Interviewer: What surface of the target does the binder cover?

Designer: The target is a heavy metal-associated domain-containing protein from Listeria monocytogenes, and the modelled site spans two helical stretches and their adjoining loops. Every structure and outcome here comes from a computer prediction of the interface, with nothing measured in a lab.

Interviewer: The target sequence is: MAEKTVYRVDGLSCTNCAGKFEKNVKQLPGVTSATVNFGASRISVEGQTTIEELEEAGAFENLIIRDDQEND

The starting nanobody, numbered sequentially along its chain, is: QVQLVESGGGLVQAGGSLRLSCAASRRSSYRYNMAWFRQAPGKEREFVAKIDWNGGTTTYGDSVKGRFTISRDNAEYLVYLQMDSLKPEDTAVYYCAASLFKNAGDSEEDYRYWGQGTQVTVSS

Predicted complex (target, then binder):
Amino acid sequence: MAEKTVYRVDGLSCTNCAGKFEKNVKQLPGVTSATVNFGASRISVEGQTTIEELEEAGAFENLIIRDDQEND
Amino acid sequence: QVQLVESGGGLVQAGGSLRLSCAASRRSSYRYNMAWFRQAPGKEREFVAKIDWNGGTTTYGDSVKGRFTISRDNAEYLVYLQMDSLKPEDTAVYYCAASLFKNAGDSEEDYRYWGQGTQVTVSS
């Protein structure tokens, strides 16, 4: 079952950074595809992953990954 | 974050065998590409072996091919380096390393997590 999950991404400062983050997420185990929406500060991920692994993919820019449903 | 602890080092005569173990601190570590590097005194750190998380594909440095075997036990989150036909030139501190990224290769820059190392000494 291909599961698509959207996460909020804080700290994306530019499109080059977004591209590098997207590339890194595609290299995570269990991820089949990933698409960053820079304007919405979101990433859509197909496959199985965790916030901890996504934050590792974003560590180069100290990105913070959150569930899309976070308030405040 | 993953903590790695190596064990199994020691003194062995040339031609002998040792098995090194690397224990990871988290069960999710089975998702990591794992590698062994070594560093002899006065030399740069050298790639020894890698095993990927998916399918168990292995890669070896030229100096150890045919003599060393990397393997993993995902149920126990352990990685092993079986070293056979040891030579004095294999004397080094051996380090376990880990990366989540599928494209991690034979460069130390590809690996984020490192153990403290275990000494292997091969006497003539």
């Amino acid at each position: 079952m291909a599961e698509k999950t959207v996460y909020r991404v804080d700290g994306l400062s530019c499109t080059n950074c977004a591209g590098k983050f997207e590339k890194n997420v595609k290299q995570l185990p269990g991820v089949t595809s990933a698409t960053v929406n820079f304007g919405a500060s979101r990433i859509s991920v197909e496959g199985q992953t965790t916030i901890e692994e996504l934050e590792e993919a974003g560590a180069f820019e100290n990105l913070i990954i959150r569930d899309d449903q976070e308030n405040d | 974050q993953v903590q790695l602890v190596e064990s199994g080092g020691g003194l062995v005569q040339a031609g002998g065998s040792l098995r090194l173990s690397c224990a990871a601190s988290r069960r999710s570590s089975y998702r990591y590409n794992m590698a062994w590097f070594r560093q002899a005194p006065g030399k740069e750190r050298e790639f020894v072996a890698k095993i990927d998380w998916n399918g168990g594909t292995t890669t070896y440095g030229d100096s150890v091919k045919g003599r060393f075997t990397i393997s993993r036990d995902n149920a126990e989150y352990l990685v092993y380096l079986q070293m056979d036909s040891l030579k004095p030139e294999d004397t080094a501190v051996y380090y376990c390393a880990a990366s989540l990224f599928k494209n991690a290769g034979d460069s130390e820059e590809d690996y984020r997590y490192w153990g403290q190392g275990t000494q292997v000494t091969v006497s003539s």

What does the mutation Phe101→Leu, in the binder's CDR3 loop, do?

Designer: It is predicted to bind worse, so the start remains the parent sequence, our best so far. Neither has a reliable pose, so contacts cannot explain the difference.

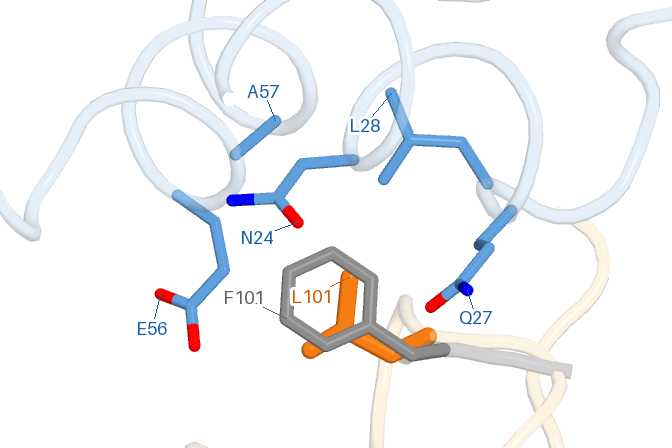
Phe101→Leu is shown near target Asn24, Gln27, Leu28 and Ala57, with the old side chain gray, the new one orange and target residues blue. Throughout, dashed lines are the polar contacts of just the one model drawn; the text follows the consensus of the predictions, so the two can differ.

Interviewer: What about Ser29→Lys + Leu100→Ile, in CDR1 and CDR3?

Designer: The pair is predicted to stabilize the complex and becomes the parent sequence. A defined pose emerges, with Ile100 against the target's Leu28, Pro29, Glu53 and Glu56, while Lys29 makes no lasting contact. Isoleucine's branching may fit this patch, or lysine may complement the nearby acids, but neither mutation can be credited alone.

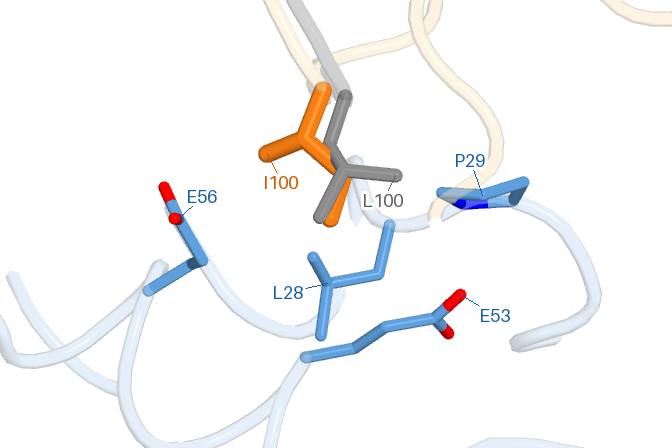
Leu100→Ile is shown with target Leu28, Pro29, Glu53 and Glu56.

Interviewer: And Tyr30→Glu in CDR1?

Designer: It scores about level with the parent sequence and is not kept. Tyrosine rests against the target's Glu52, whereas glutamate finds no consistent partner, which suggests that this ring contact contributes little.

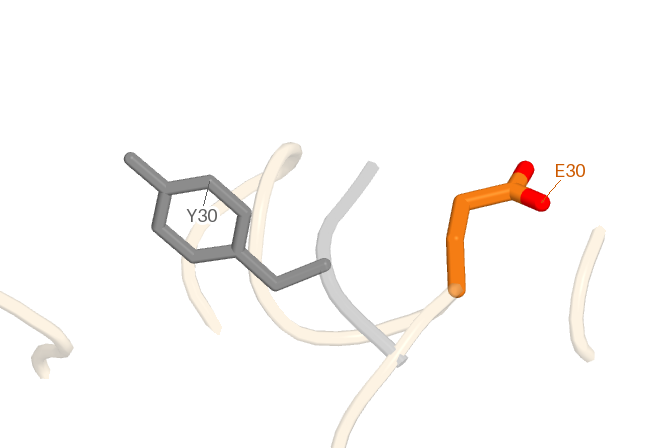
Tyr30→Glu is shown with the old binder overlaid on the new pose and no target residue near enough to draw.

Interviewer: How does Phe101→Leu fare in the current parent sequence?

Designer: It is predicted to bind far worse and is dropped. Phe101 lies against the target's Asn24, Gln27, Leu28 and Ala57, and with leucine the pose becomes uncertain. Leucine is also hydrophobic, but probably cannot span those residues as a broad, flat ring does.

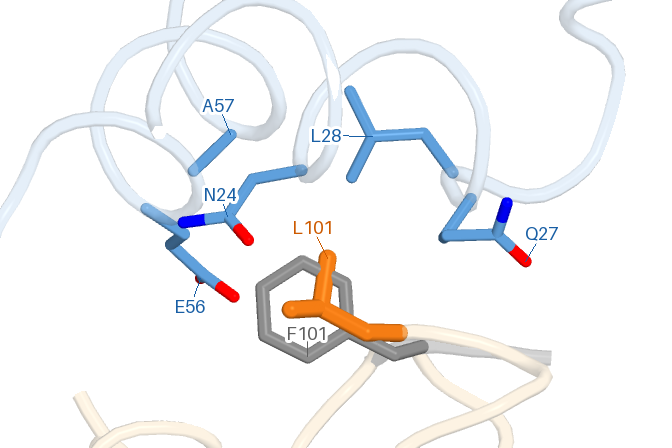
Phe101→Leu is shown with target Asn24, Gln27, Leu28, Glu56 and Ala57.

Interviewer: What happens with Arg31→Asn in CDR1?

Designer: That is computed to be unfavorable, so arginine stays. Arg31 forms a salt bridge with the target's Glu53, hydrogen-bonds to the backbone of Pro29 and Gln48, and leans on Pro29. Asparagine gives no dependable pose, presumably because it lacks both the reach and the charge.

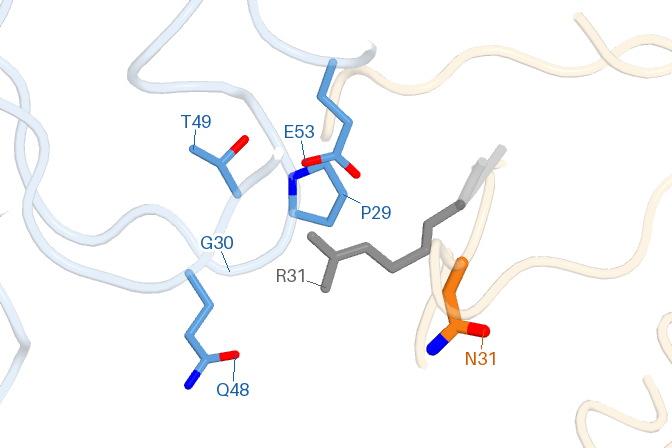
Arg31→Asn is shown with target Pro29, Gln48 and Glu53.

Interviewer: And Tyr32→His + Phe101→Leu, in CDR1 and CDR3?

Designer: This candidate scores far below the parent sequence and is discarded. Tyr32's hydrogen bond to the target's Glu56 and Phe101's packing give way to an unresolved pose. Leucine alone already carries a large predicted penalty, so histidine's share is unknown.

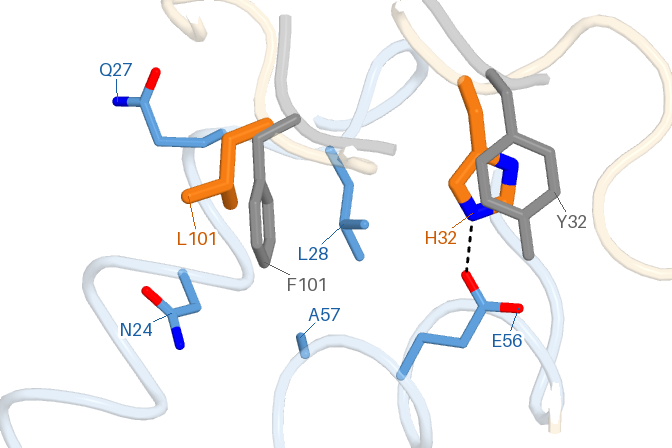
Tyr32→His + Phe101→Leu is shown with target Asn24, Gln27, Leu28, Glu56 and Ala57.

Interviewer: What does Arg31→His do?

Designer: It is predicted to destabilize the complex and is set aside. No clear pose replaces arginine's salt bridge and hydrogen bonds. Histidine is shorter and mostly neutral, so, like asparagine, it probably cannot link the target's Glu53 to the neighboring loops.

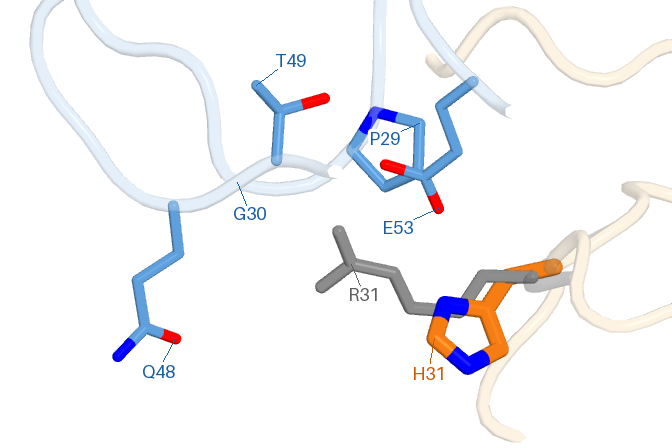
Arg31→His is shown with target Pro29, Gln48 and Glu53.

Interviewer: How about Trp53→Ile in CDR2?

Designer: The candidate is predicted to bind worse, so tryptophan remains. The binder's Trp53 sits against the target's Pro29, and isoleucine leaves the pose in doubt. Proline rings pack well on aromatic faces, which isoleucine lacks, and that may explain the loss.

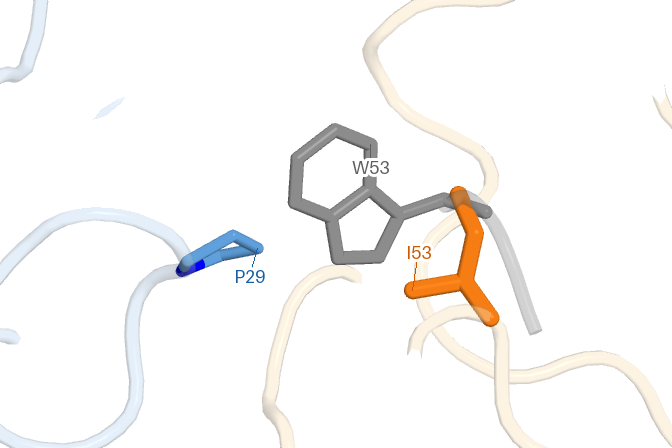
Trp53→Ile is shown with target Pro29.

Interviewer: And Tyr32→Trp?

Designer: It is computed to be favorable and joins the parent sequence. The hydrogen bond to the target's Glu56 disappears and Trp32 has no stable contact, but the binder's Tyr30 now packs against Glu56. The larger ring may reposition CDR1, though the contacts only partly explain the gain.

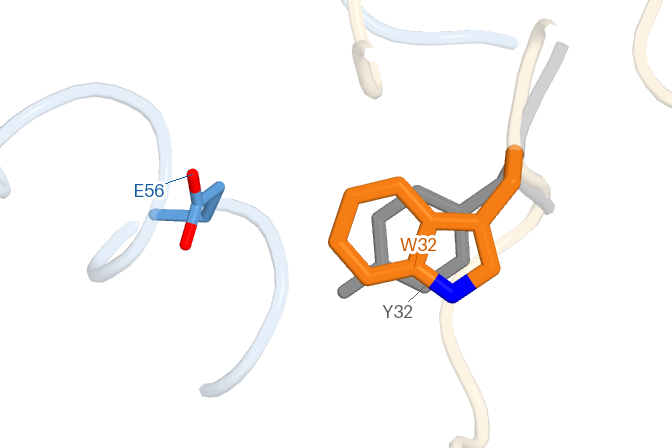
Tyr32→Trp is shown with target Glu56.

Interviewer: What about Ile100→His?

Designer: That scores far below the parent sequence and is rejected. Isoleucine nestles among the target's Leu28, Pro29, Glu53 and Glu56, while histidine yields no settled pose. A flat, polar ring probably suits neither the shape nor the greasy part of that patch.

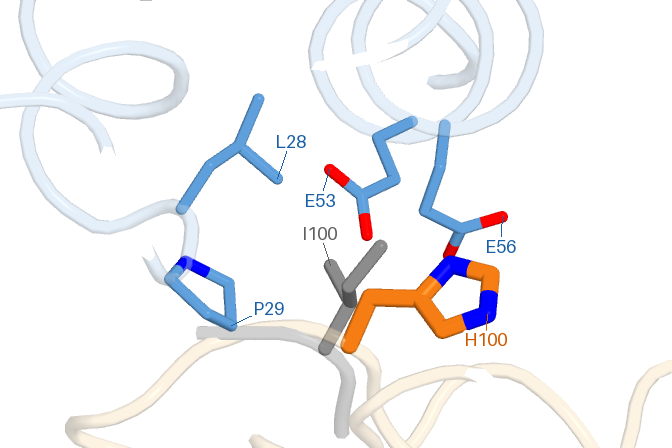
Ile100→His is shown with target Leu28, Pro29, Glu53 and Glu56.

Interviewer: And Phe101→Leu + Asn103→Asp, both in CDR3?

Designer: Together they are predicted to destabilize the complex greatly, and neither is kept. Phe101's packing and Asn103's contact with the target's Gln27 give way to an uncertain pose. Adding negative charge near an acidic surface could hurt, but leucine may account for the whole drop.

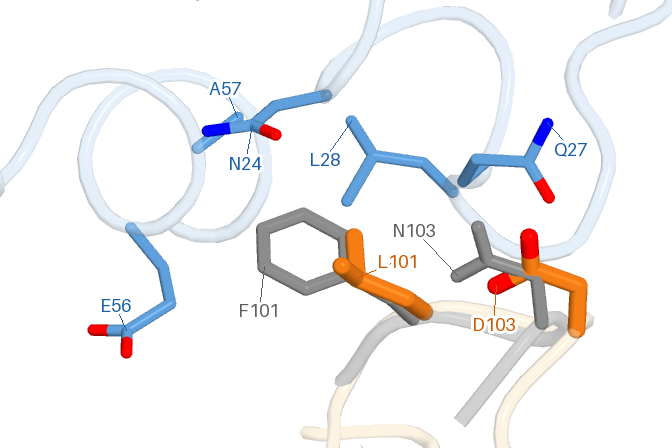
Phe101→Leu + Asn103→Asp is shown with target Asn24, Gln27, Leu28 and Ala57.

Interviewer: What comes of Arg31→Gly + Ile100→Phe?

Designer: The pair is computed to be strongly unfavorable, so the parent sequence stands. Both original residues contact the target's Pro29 and Glu53, and the candidate has no reliable pose. Glycine removes the salt bridge and phenylalanine may crowd isoleucine's niche, but their effects cannot be separated.

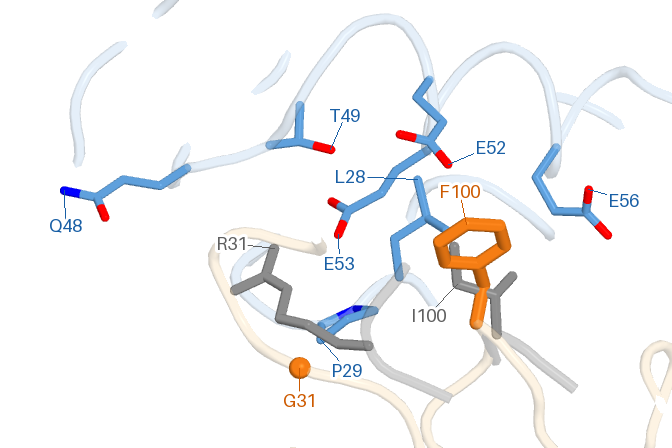
Arg31→Gly + Ile100→Phe is shown with target Leu28, Pro29, Gln48, Glu53 and Glu56.

Interviewer: How does Tyr30→Ser fare?

Designer: It is predicted to bind better and is carried forward. In the parent sequence, Tyr30 hydrogen-bonds to the backbone of the target's Glu52 and packs against Glu52, Glu53 and Glu56. Serine retains the Glu53 contact, and the binder's Ile100 loses touch with the target's Pro29.

However, Arg31's backbone gains a hydrogen bond to target Glu53, Trp32 meets target Glu56, and Arg112 reaches target Ala59. A small, neutral residue may let its neighbors settle closer. Glutamate also removes the ring, without a gain, but it is larger, charged and comes in an earlier parent sequence.

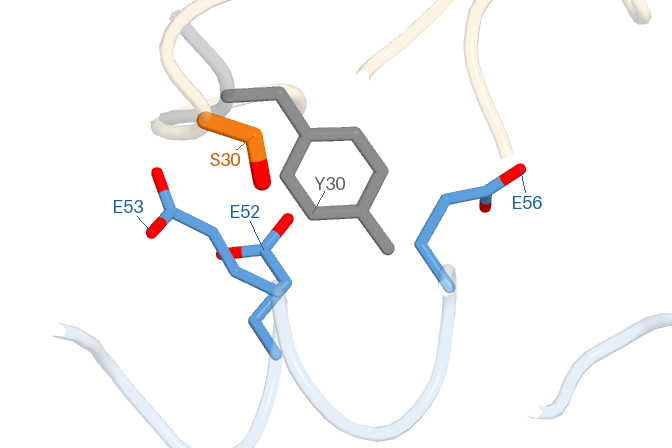
Tyr30→Ser is shown with target Glu52, Glu53 and Glu56.

Interviewer: And Gly56→Arg in the binder's CDR2?

Designer: This scores above the parent sequence and is adopted. Neither residue makes a persistent contact with the target, so contacts do not explain it. Longer-range attraction to the acidic surface is one possibility.

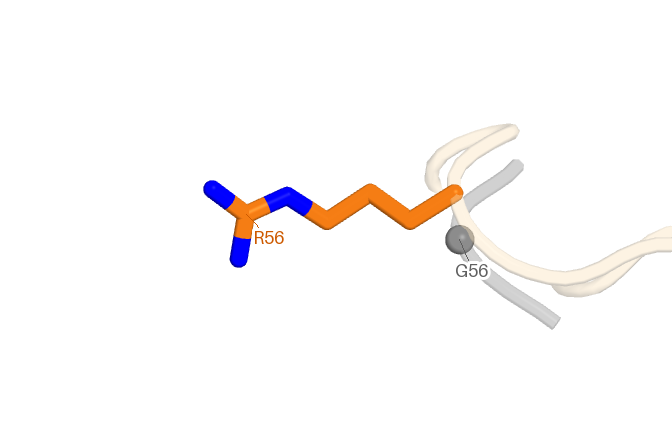
Gly56→Arg is shown with no target residue near enough to draw.

Interviewer: What does Tyr113→Phe in CDR3 do?

Designer: It is predicted to bind much worse, so tyrosine is retained. Tyr113 packs against the target's Glu56 and hydrogen-bonds to it, whereas phenylalanine leaves the pose unresolved. Only the hydroxyl is removed, which points to that hydrogen bond as an anchor.

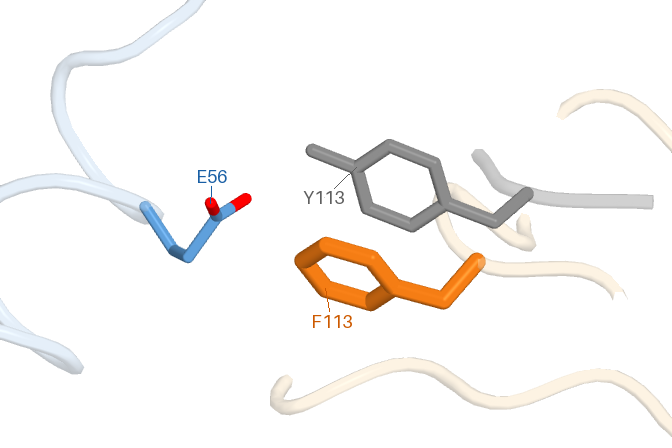
Tyr113→Phe is shown with target Glu56.

Interviewer: And Arg26→Ile in the binder's CDR1?

Designer: The mutation is computed to be unfavorable and is left out. Arginine forms a salt bridge with the target's Glu52, while isoleucine makes no sustained contact. Losing that charge pair is the likely cost.

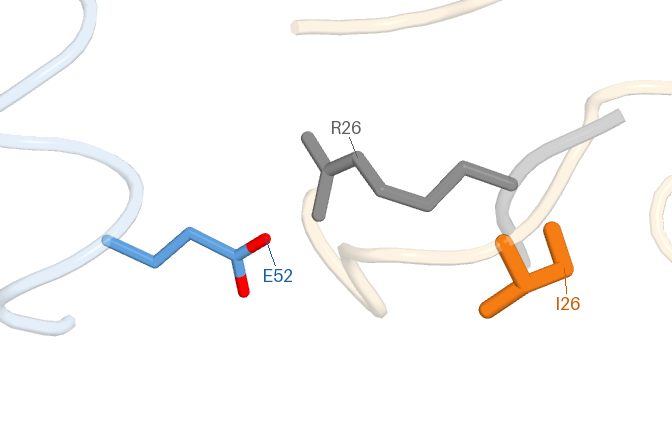
Arg26→Ile is shown with target Glu52.

Interviewer: Which design is best overall?

Designer: The one carrying Ser29→Lys + Tyr30→Ser + Tyr32→Trp + Gly56→Arg + Leu100→Ile. It is predicted to bind far better than the start, with moderate confidence in its interface.

Its sequence is: QVQLVESGGGLVQAGGSLRLSCAASRRSKSRWNMAWFRQAPGKEREFVAKIDWNGRTTTYGDSVKGRFTISRDNAEYLVYLQMDSLKPEDTAVYYCAASIFKNAGDSEEDYRYWGQGTQVTVSS

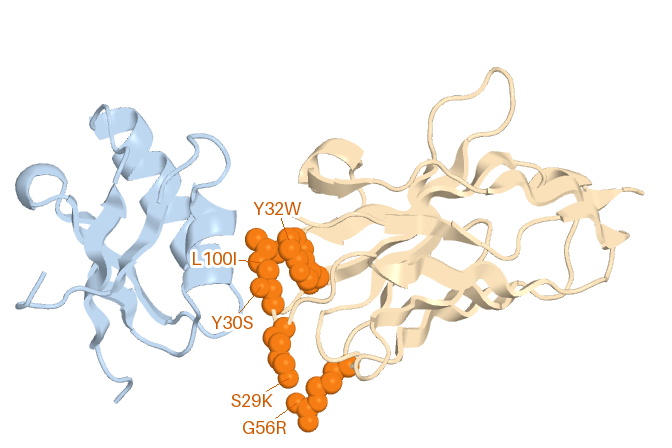
The final complex is shown with the target pale blue, the binder pale orange and side chains that differ from the start as orange spheres.

Interviewer: What does this target want from a binder?

Designer: The predictions favor positive charges and hydrogen-bond donors facing its glutamates. The binder's Arg26 pairs with target Glu52, Arg31 with target Glu53, and Tyr113's hydroxyl with target Glu56. Arg112 also forms a modelled salt bridge to that last glutamate, though no candidate tests it.

Beside these acids, they favor well-fitted hydrophobic side chains: a branched Ile100 against target Leu28, an aromatic Phe101 across target Asn24, Gln27, Leu28 and Ala57, and Trp53 on target Pro29. They also prefer a small serine at binder position 30, tryptophan at 32 and, for unclear reasons, arginine at 56.

What they disfavor in the binder is replacing Arg26 or Arg31 with shorter, neutral residues, putting histidine at 100, trading the rings at 53 or 101 for aliphatic side chains, and removing Tyr113's hydroxyl.